Q: The target is a bacterial toxin, or one domain of it: MKTVKLTPKASQDLEDIWFYGYHHFGEVQADKYINHISDIFRILGENSIGTPRPELGEYINALPFERHIIYFLQTDTDIIIIRILSQHQDAGRHLNWQ

The starting antibody Fv, numbered sequentially along each chain, is: VH: DVQLQESGPSLVKPSQTLSLTCSVTGDKIRFIKLSWIRKFPGNRLEYMGYVFRNGVIYYNPSLKSRISITRDTSKNQYYLDLNSVTTEDTATYYCANSQLTYWGQGTLVTVSA VL: DIVLTQSPATLSVTPGNSVSLSCRASQSIDDDLHWYQQKSHESPRLLIKAASTLMSGIPSRFSGSGSGTDFTLSINSVETEDFGMYFCQQSEEEPLTFGGGTKLEIK

A: All structures and binding outcomes here are computational predictions, and none has been measured.

Q: What happens with heavy N54→S + heavy S98→Q?

A: Predicted binding is reduced. In CDR-H2, the shorter serine keeps the asparagine's hydrogen bond to target S38 but no longer rests against I34. In CDR-H3, glutamine touches target E15 without the hydrogen bond serine made. Heavy R53 also loses contact with target W18. Either edit could be responsible, and the starting design remains the baseline.

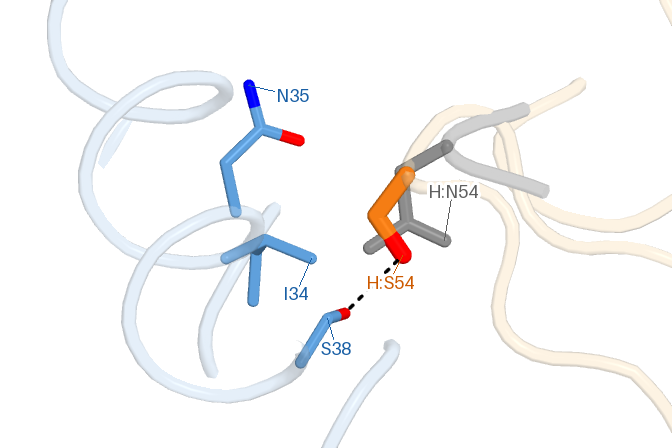
Heavy N54→S beside target I34, N35 and S38, with the old side chain gray, the new one orange and target residues blue. Here and below, any dashes link polar atoms that lie close in one sampled model; the text counts only contacts that most of the models share.

Q: What about heavy F52→S + heavy R53→L?

A: Predicted binding is greatly reduced, and the mutant has no reliable placement on the toxin. In the baseline, heavy F52 lies against target S11, L14 and E15, while heavy R53 leans on W18 and forms salt bridges with E27 and D31. Removing both an aromatic ring and a positive charge probably strips CDR-H2 of much of its grip.

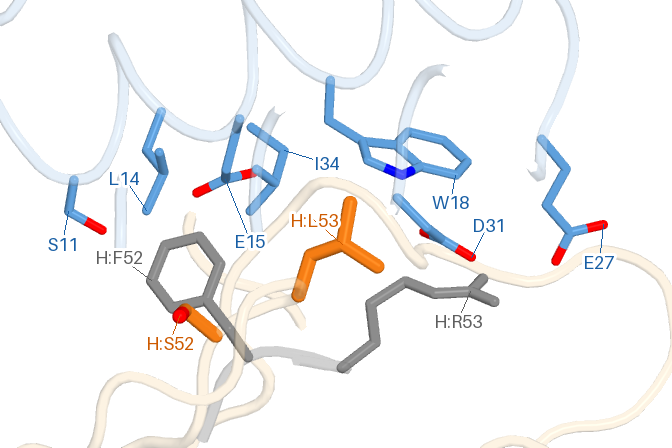
Heavy F52→S + heavy R53→L laid onto the baseline pose, near target L14, W18, E27 and D31.

Q: And heavy Y50→M + heavy N54→G?

A: This also sharply reduces predicted binding, leaving the pose uncertain. Glycine has no side chain to replace heavy N54's contacts with target I34 and S38, and it may loosen the loop. Heavy Y50 only grazes target L6 and S11, but its share of the loss cannot be separated out.

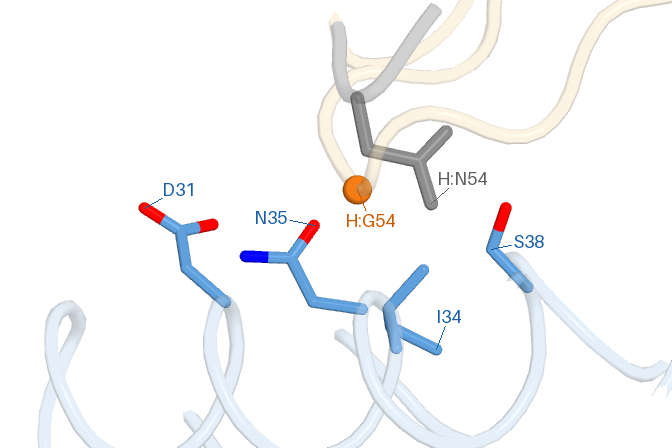
Heavy N54→G near target D31, I34, N35 and S38.

Q: How does heavy F31→R + heavy Y50→S fare?

A: Predicted binding is much reduced, with no dependable pose. Heavy F31, in CDR-H1, has no consistent target contact and heavy Y50 has very little, so direct contacts do not explain this result.

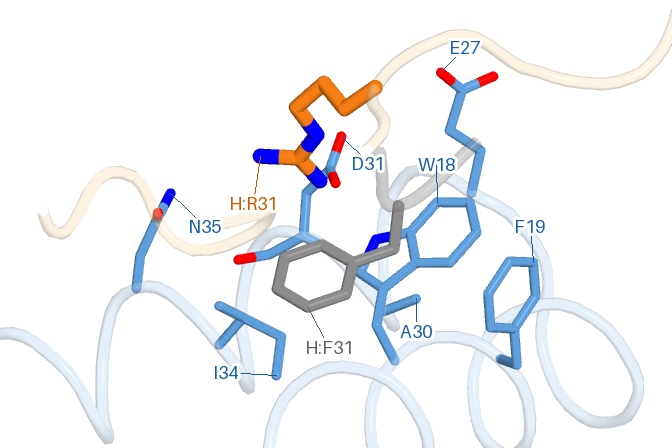
Heavy F31→R laid onto the baseline pose, near target W18, F19, E27 and D31.

Q: What comes of heavy R53→W + heavy S98→H?

A: There is a large reduction in predicted binding, and no convincing complex emerges. Tryptophan cannot reproduce arginine's salt bridges to target E27 and D31, and histidine puts a ring where a small serine hydrogen-bonds to target E15. Both mutants that remove the charge at heavy 53 fare poorly, suggesting it matters, though each carries a second edit.

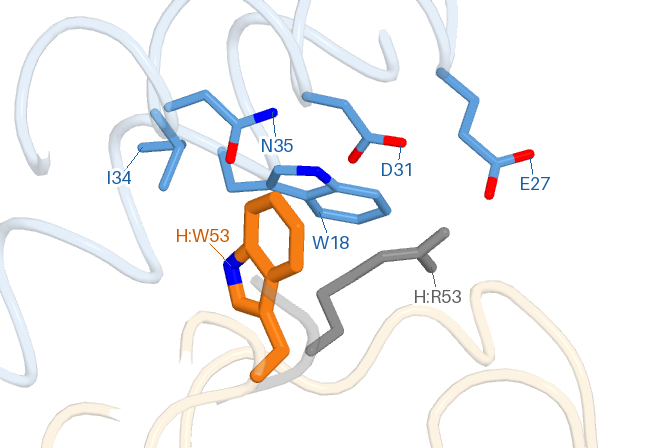
Heavy R53→W near target W18, E27 and D31.

Q: What about heavy R30→M + light E94→R?

A: Predicted binding is strongly reduced, and the arrangement is unresolved. Methionine cannot make heavy R30's salt bridge to target E27. Light E94, in CDR-L3, sits against target P8, and arginine reverses its charge near target K5. Repulsion is conceivable, but neither edit is isolated.

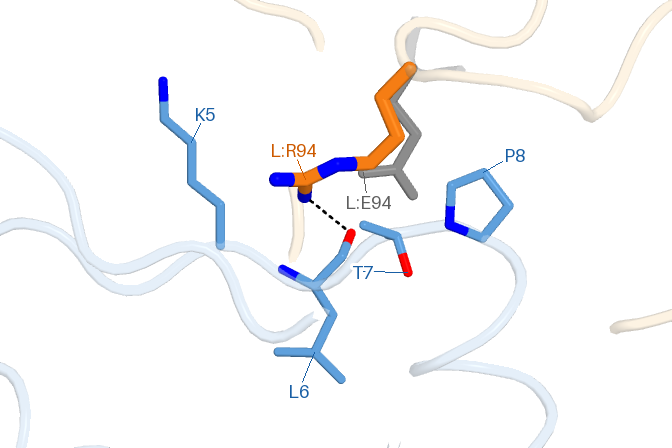
Light E94→R near target K5, L6, T7 and P8.

Q: And heavy Y50→M + light E94→L?

A: Again predicted binding is greatly reduced, without a trustworthy pose. Leucine might seem suited to target P8, the nonpolar ring that light E94 touches, but it comes with a heavy-chain edit already seen in another large loss. The old contacts offer no clear explanation.

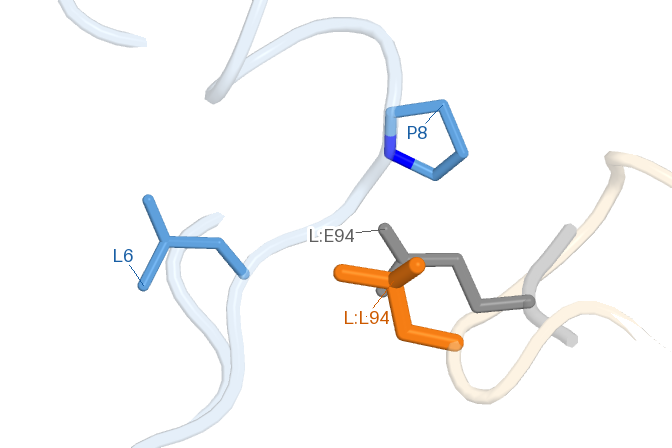
Light E94→L beside target L6 and P8.

Q: What happens with heavy R30→L + heavy Q99→L?

A: Predicted binding is essentially unchanged, so the baseline stays. Heavy 30 gives up its salt bridge to target E27, heavy 99 loses a faint touch on target Q12, and neither leucine finds a lasting partner. New contacts may compensate: heavy I29 meets target W18, heavy N54 hydrogen-bonds to target N35, and light D32 pairs with target K9. Heavy R30's salt bridge thus appears dispensable.

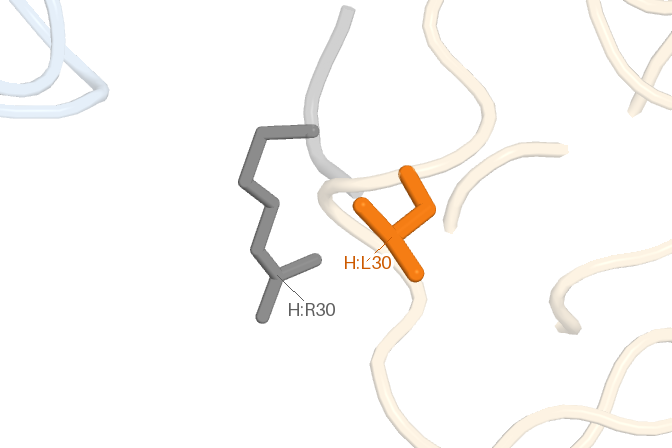
Heavy R30→L with the baseline binder laid onto the mutant's pose, and no target residue close enough to draw.

Q: How about heavy N54→I + light E94→R?

A: The pair reduces predicted binding severely, and the Fv's position becomes uncertain. Isoleucine cannot form heavy N54's hydrogen bond to target S38. However, arginine at light 94, the position facing target P8, has now appeared in two large losses, so either edit may be the cause.

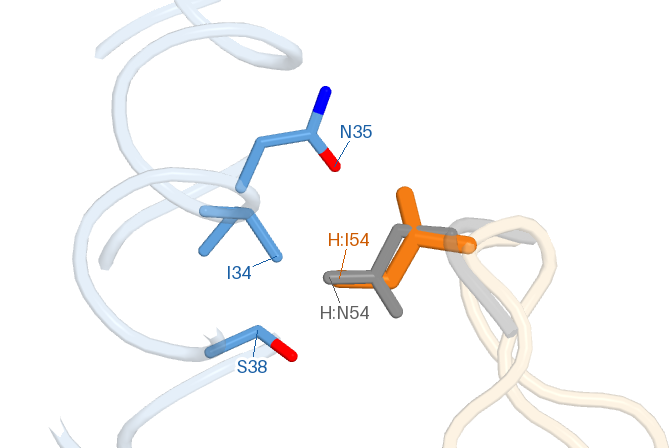
Heavy N54→I near target I34, N35 and S38.

Q: What does heavy F31→Y + light E94→P do?

A: Predicted binding is reduced. Proline keeps the contact with target P8, tyrosine stays as disengaged as the phenylalanine it replaces, and heavy I29 gains contact with target W18. These contacts do not account for the decline, though proline might constrain CDR-L3 unfavorably.

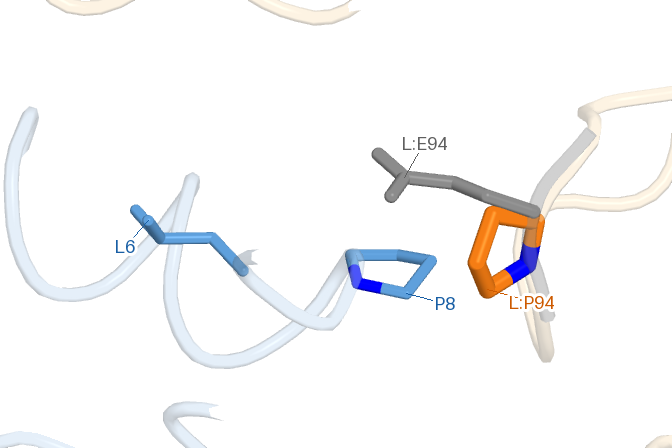
Light E94→P beside target L6 and P8.

Q: And heavy R53→K + light E94→Y?

A: Predicted binding is greatly improved, and this mutant becomes the baseline. Lysine keeps the salt bridges to target E27 and D31, although it loses arginine's contact with W18. Where glutamate touched only target P8, tyrosine spreads across L6, T7 and P8. Its broad ring plausibly covers this stretch better than the other side chains tried, but the two edits share the credit.

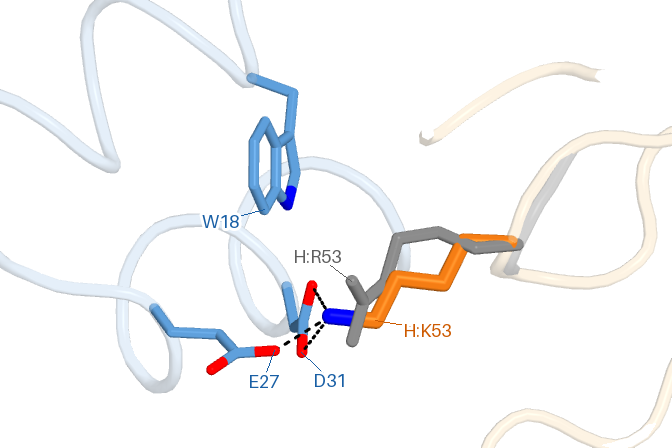
Heavy R53→K near target W18, E27 and D31.

Q: On that baseline, what about heavy K33→I + heavy Q99→R?

A: Predicted binding is improved, and both edits are carried forward. In CDR-H1, lysine had a hydrogen bond to target S11 and a salt bridge to E15, whereas isoleucine simply nestles against S11. In CDR-H3, glutamine hardly reached target Q12, but arginine lies along it and forms salt bridges with both E15 and D16. The positive charge in effect moves to a spot where it can serve two acidic residues, which may explain the gain.

Elsewhere, heavy Y50 now hydrogen-bonds to target S11, heavy F52 reaches target I34, and heavy K53 settles against target W18.

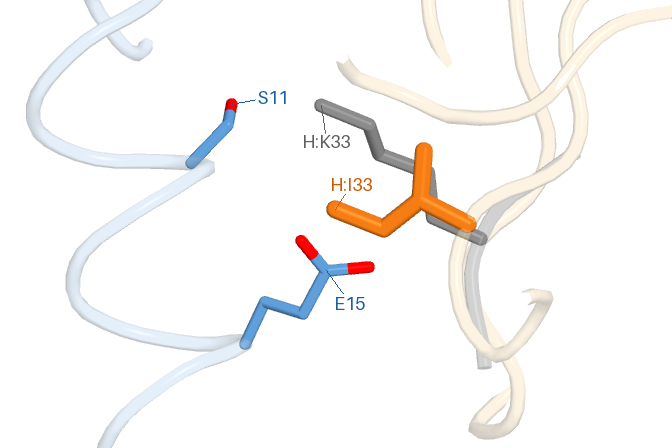
Heavy K33→I beside target S11 and E15.

Q: What comes of heavy I29→V + heavy Y50→W?

A: Predicted binding is about unchanged, and the baseline is kept. Heavy I29 touches target W18, F19 and Y22, while the smaller valine reaches only Y22. Tryptophan replaces tyrosine's hydrogen bond to target S11 with simple contact. Neither that bond nor full coverage of the aromatic patch seems essential.

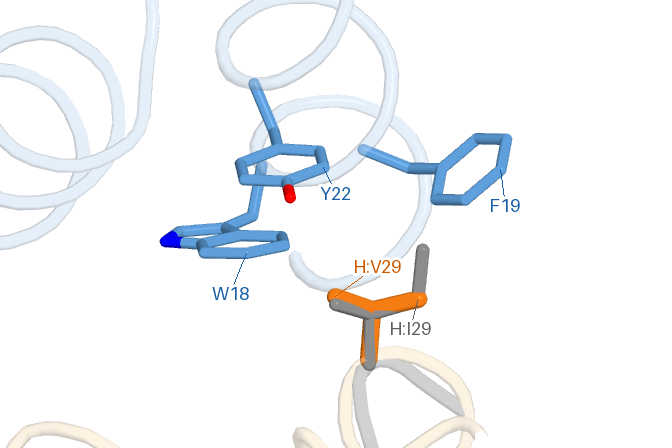
Heavy I29→V near target W18, F19 and Y22.

Q: How does heavy R30→K + heavy Y50→L fare?

A: It leaves predicted binding effectively unchanged, so neither edit is adopted. In this baseline heavy R30 only brushes target E15 and F19, and lysine makes fuller contact with F19. Leucine loses the hydrogen bond to target S11, while heavy F52 trades contact with target I34 for S11. Heavy 50 therefore need not be aromatic here, which cautions against blaming it alone for the earlier losses.

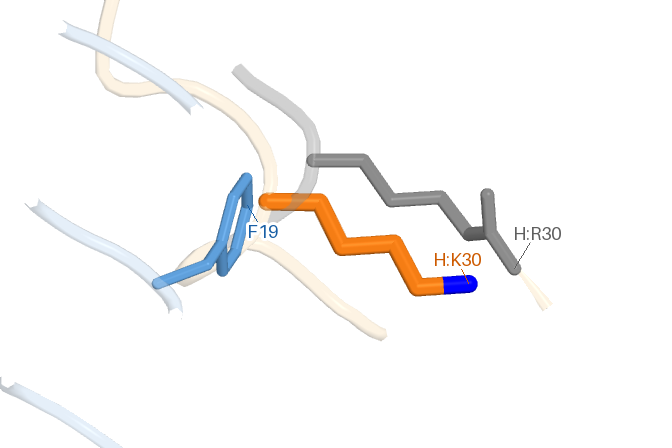
Heavy R30→K beside target F19.

Q: What happens with heavy I33→Q + light L96→A?

A: Predicted binding is reduced, and the baseline stands. Glutamine touches target E15 instead of S11, and alanine appears too short to keep leucine's contact with target P8. Three polar links also disappear: heavy Y50 to target S11, heavy K53 to target E27, and heavy N54 to target S38. Heavy R30 and F31 both gain contact with target Y22, and heavy F31 with target F19, suggesting a shifted fit that does not repay those losses.

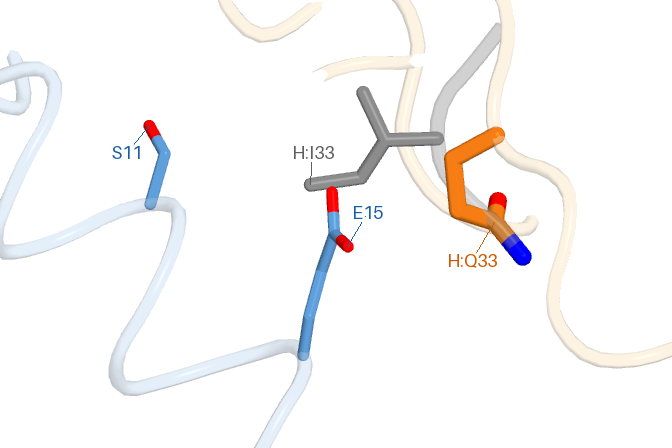
Heavy I33→Q beside target S11 and E15.

Q: And heavy I29→H + heavy I33→M?

A: Predicted binding comes out roughly unchanged, and the baseline is retained. Histidine, like valine, keeps target Y22 but lets go of W18 and F19. Methionine rests on target S11 as isoleucine does, suggesting that heavy 33 accepts more than one nonpolar shape.

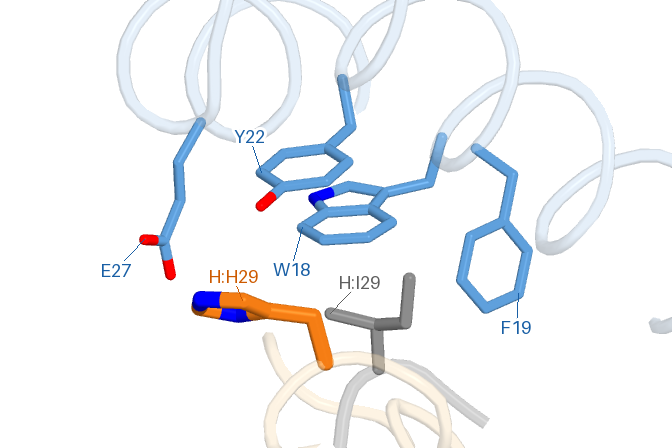
Heavy I29→H near target W18, F19, Y22 and E27.

Q: Which design is best overall?

A: It is the one carrying heavy K33→I + heavy R53→K + heavy Q99→R + light E94→Y. Its predicted binding is greatly improved over the start, and its interface is modelled with confidence.

Its sequence is: VH: DVQLQESGPSLVKPSQTLSLTCSVTGDKIRFIILSWIRKFPGNRLEYMGYVFKNGVIYYNPSLKSRISITRDTSKNQYYLDLNSVTTEDTATYYCANSRLTYWGQGTLVTVSA VL: DIVLTQSPATLSVTPGNSVSLSCRASQSIDDDLHWYQQKSHESPRLLIKAASTLMSGIPSRFSGSGSGTDFTLSINSVETEDFGMYFCQQSEEYPLTFGGGTKLEIK

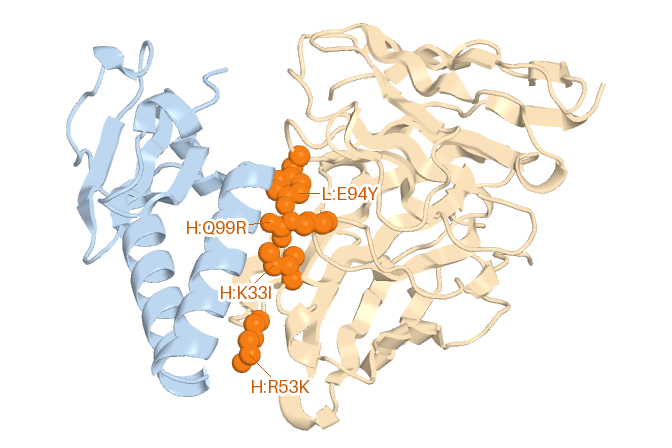
The final complex, with the target pale blue, the binder pale orange and side chains that differ from the start as orange spheres.

Q: What does this target want from a binder?

A: The predictions favor positive charges at two acidic patches on the target's helices: lysine at heavy 53 for E27 and D31, and arginine at heavy 99 for E15 and D16. They also favor tyrosine at light 94, which in the final design covers target L6 through P8 and hydrogen-bonds to S11. Beside it, light L96 rests on target P8 and light D32 pairs with target K9.

Nonpolar side chains fill in between, with heavy F52 on target L14 and I34, heavy I32 on target E15 and W18, and isoleucine or methionine at heavy 33 on target S11. Small polar residues supply hydrogen bonds, from heavy N54 to target S38 and from heavy S98 to target E15. Heavy 29, 30 and 50 tolerate some variation in the final background.

The predictions disfavor mutants that remove the charge at heavy 53, shrink heavy F52 or light L96, replace heavy F31, N54 or S98, or put arginine, leucine or proline at light 94. Because every edit comes paired with another, these preferences remain inferences about individual positions.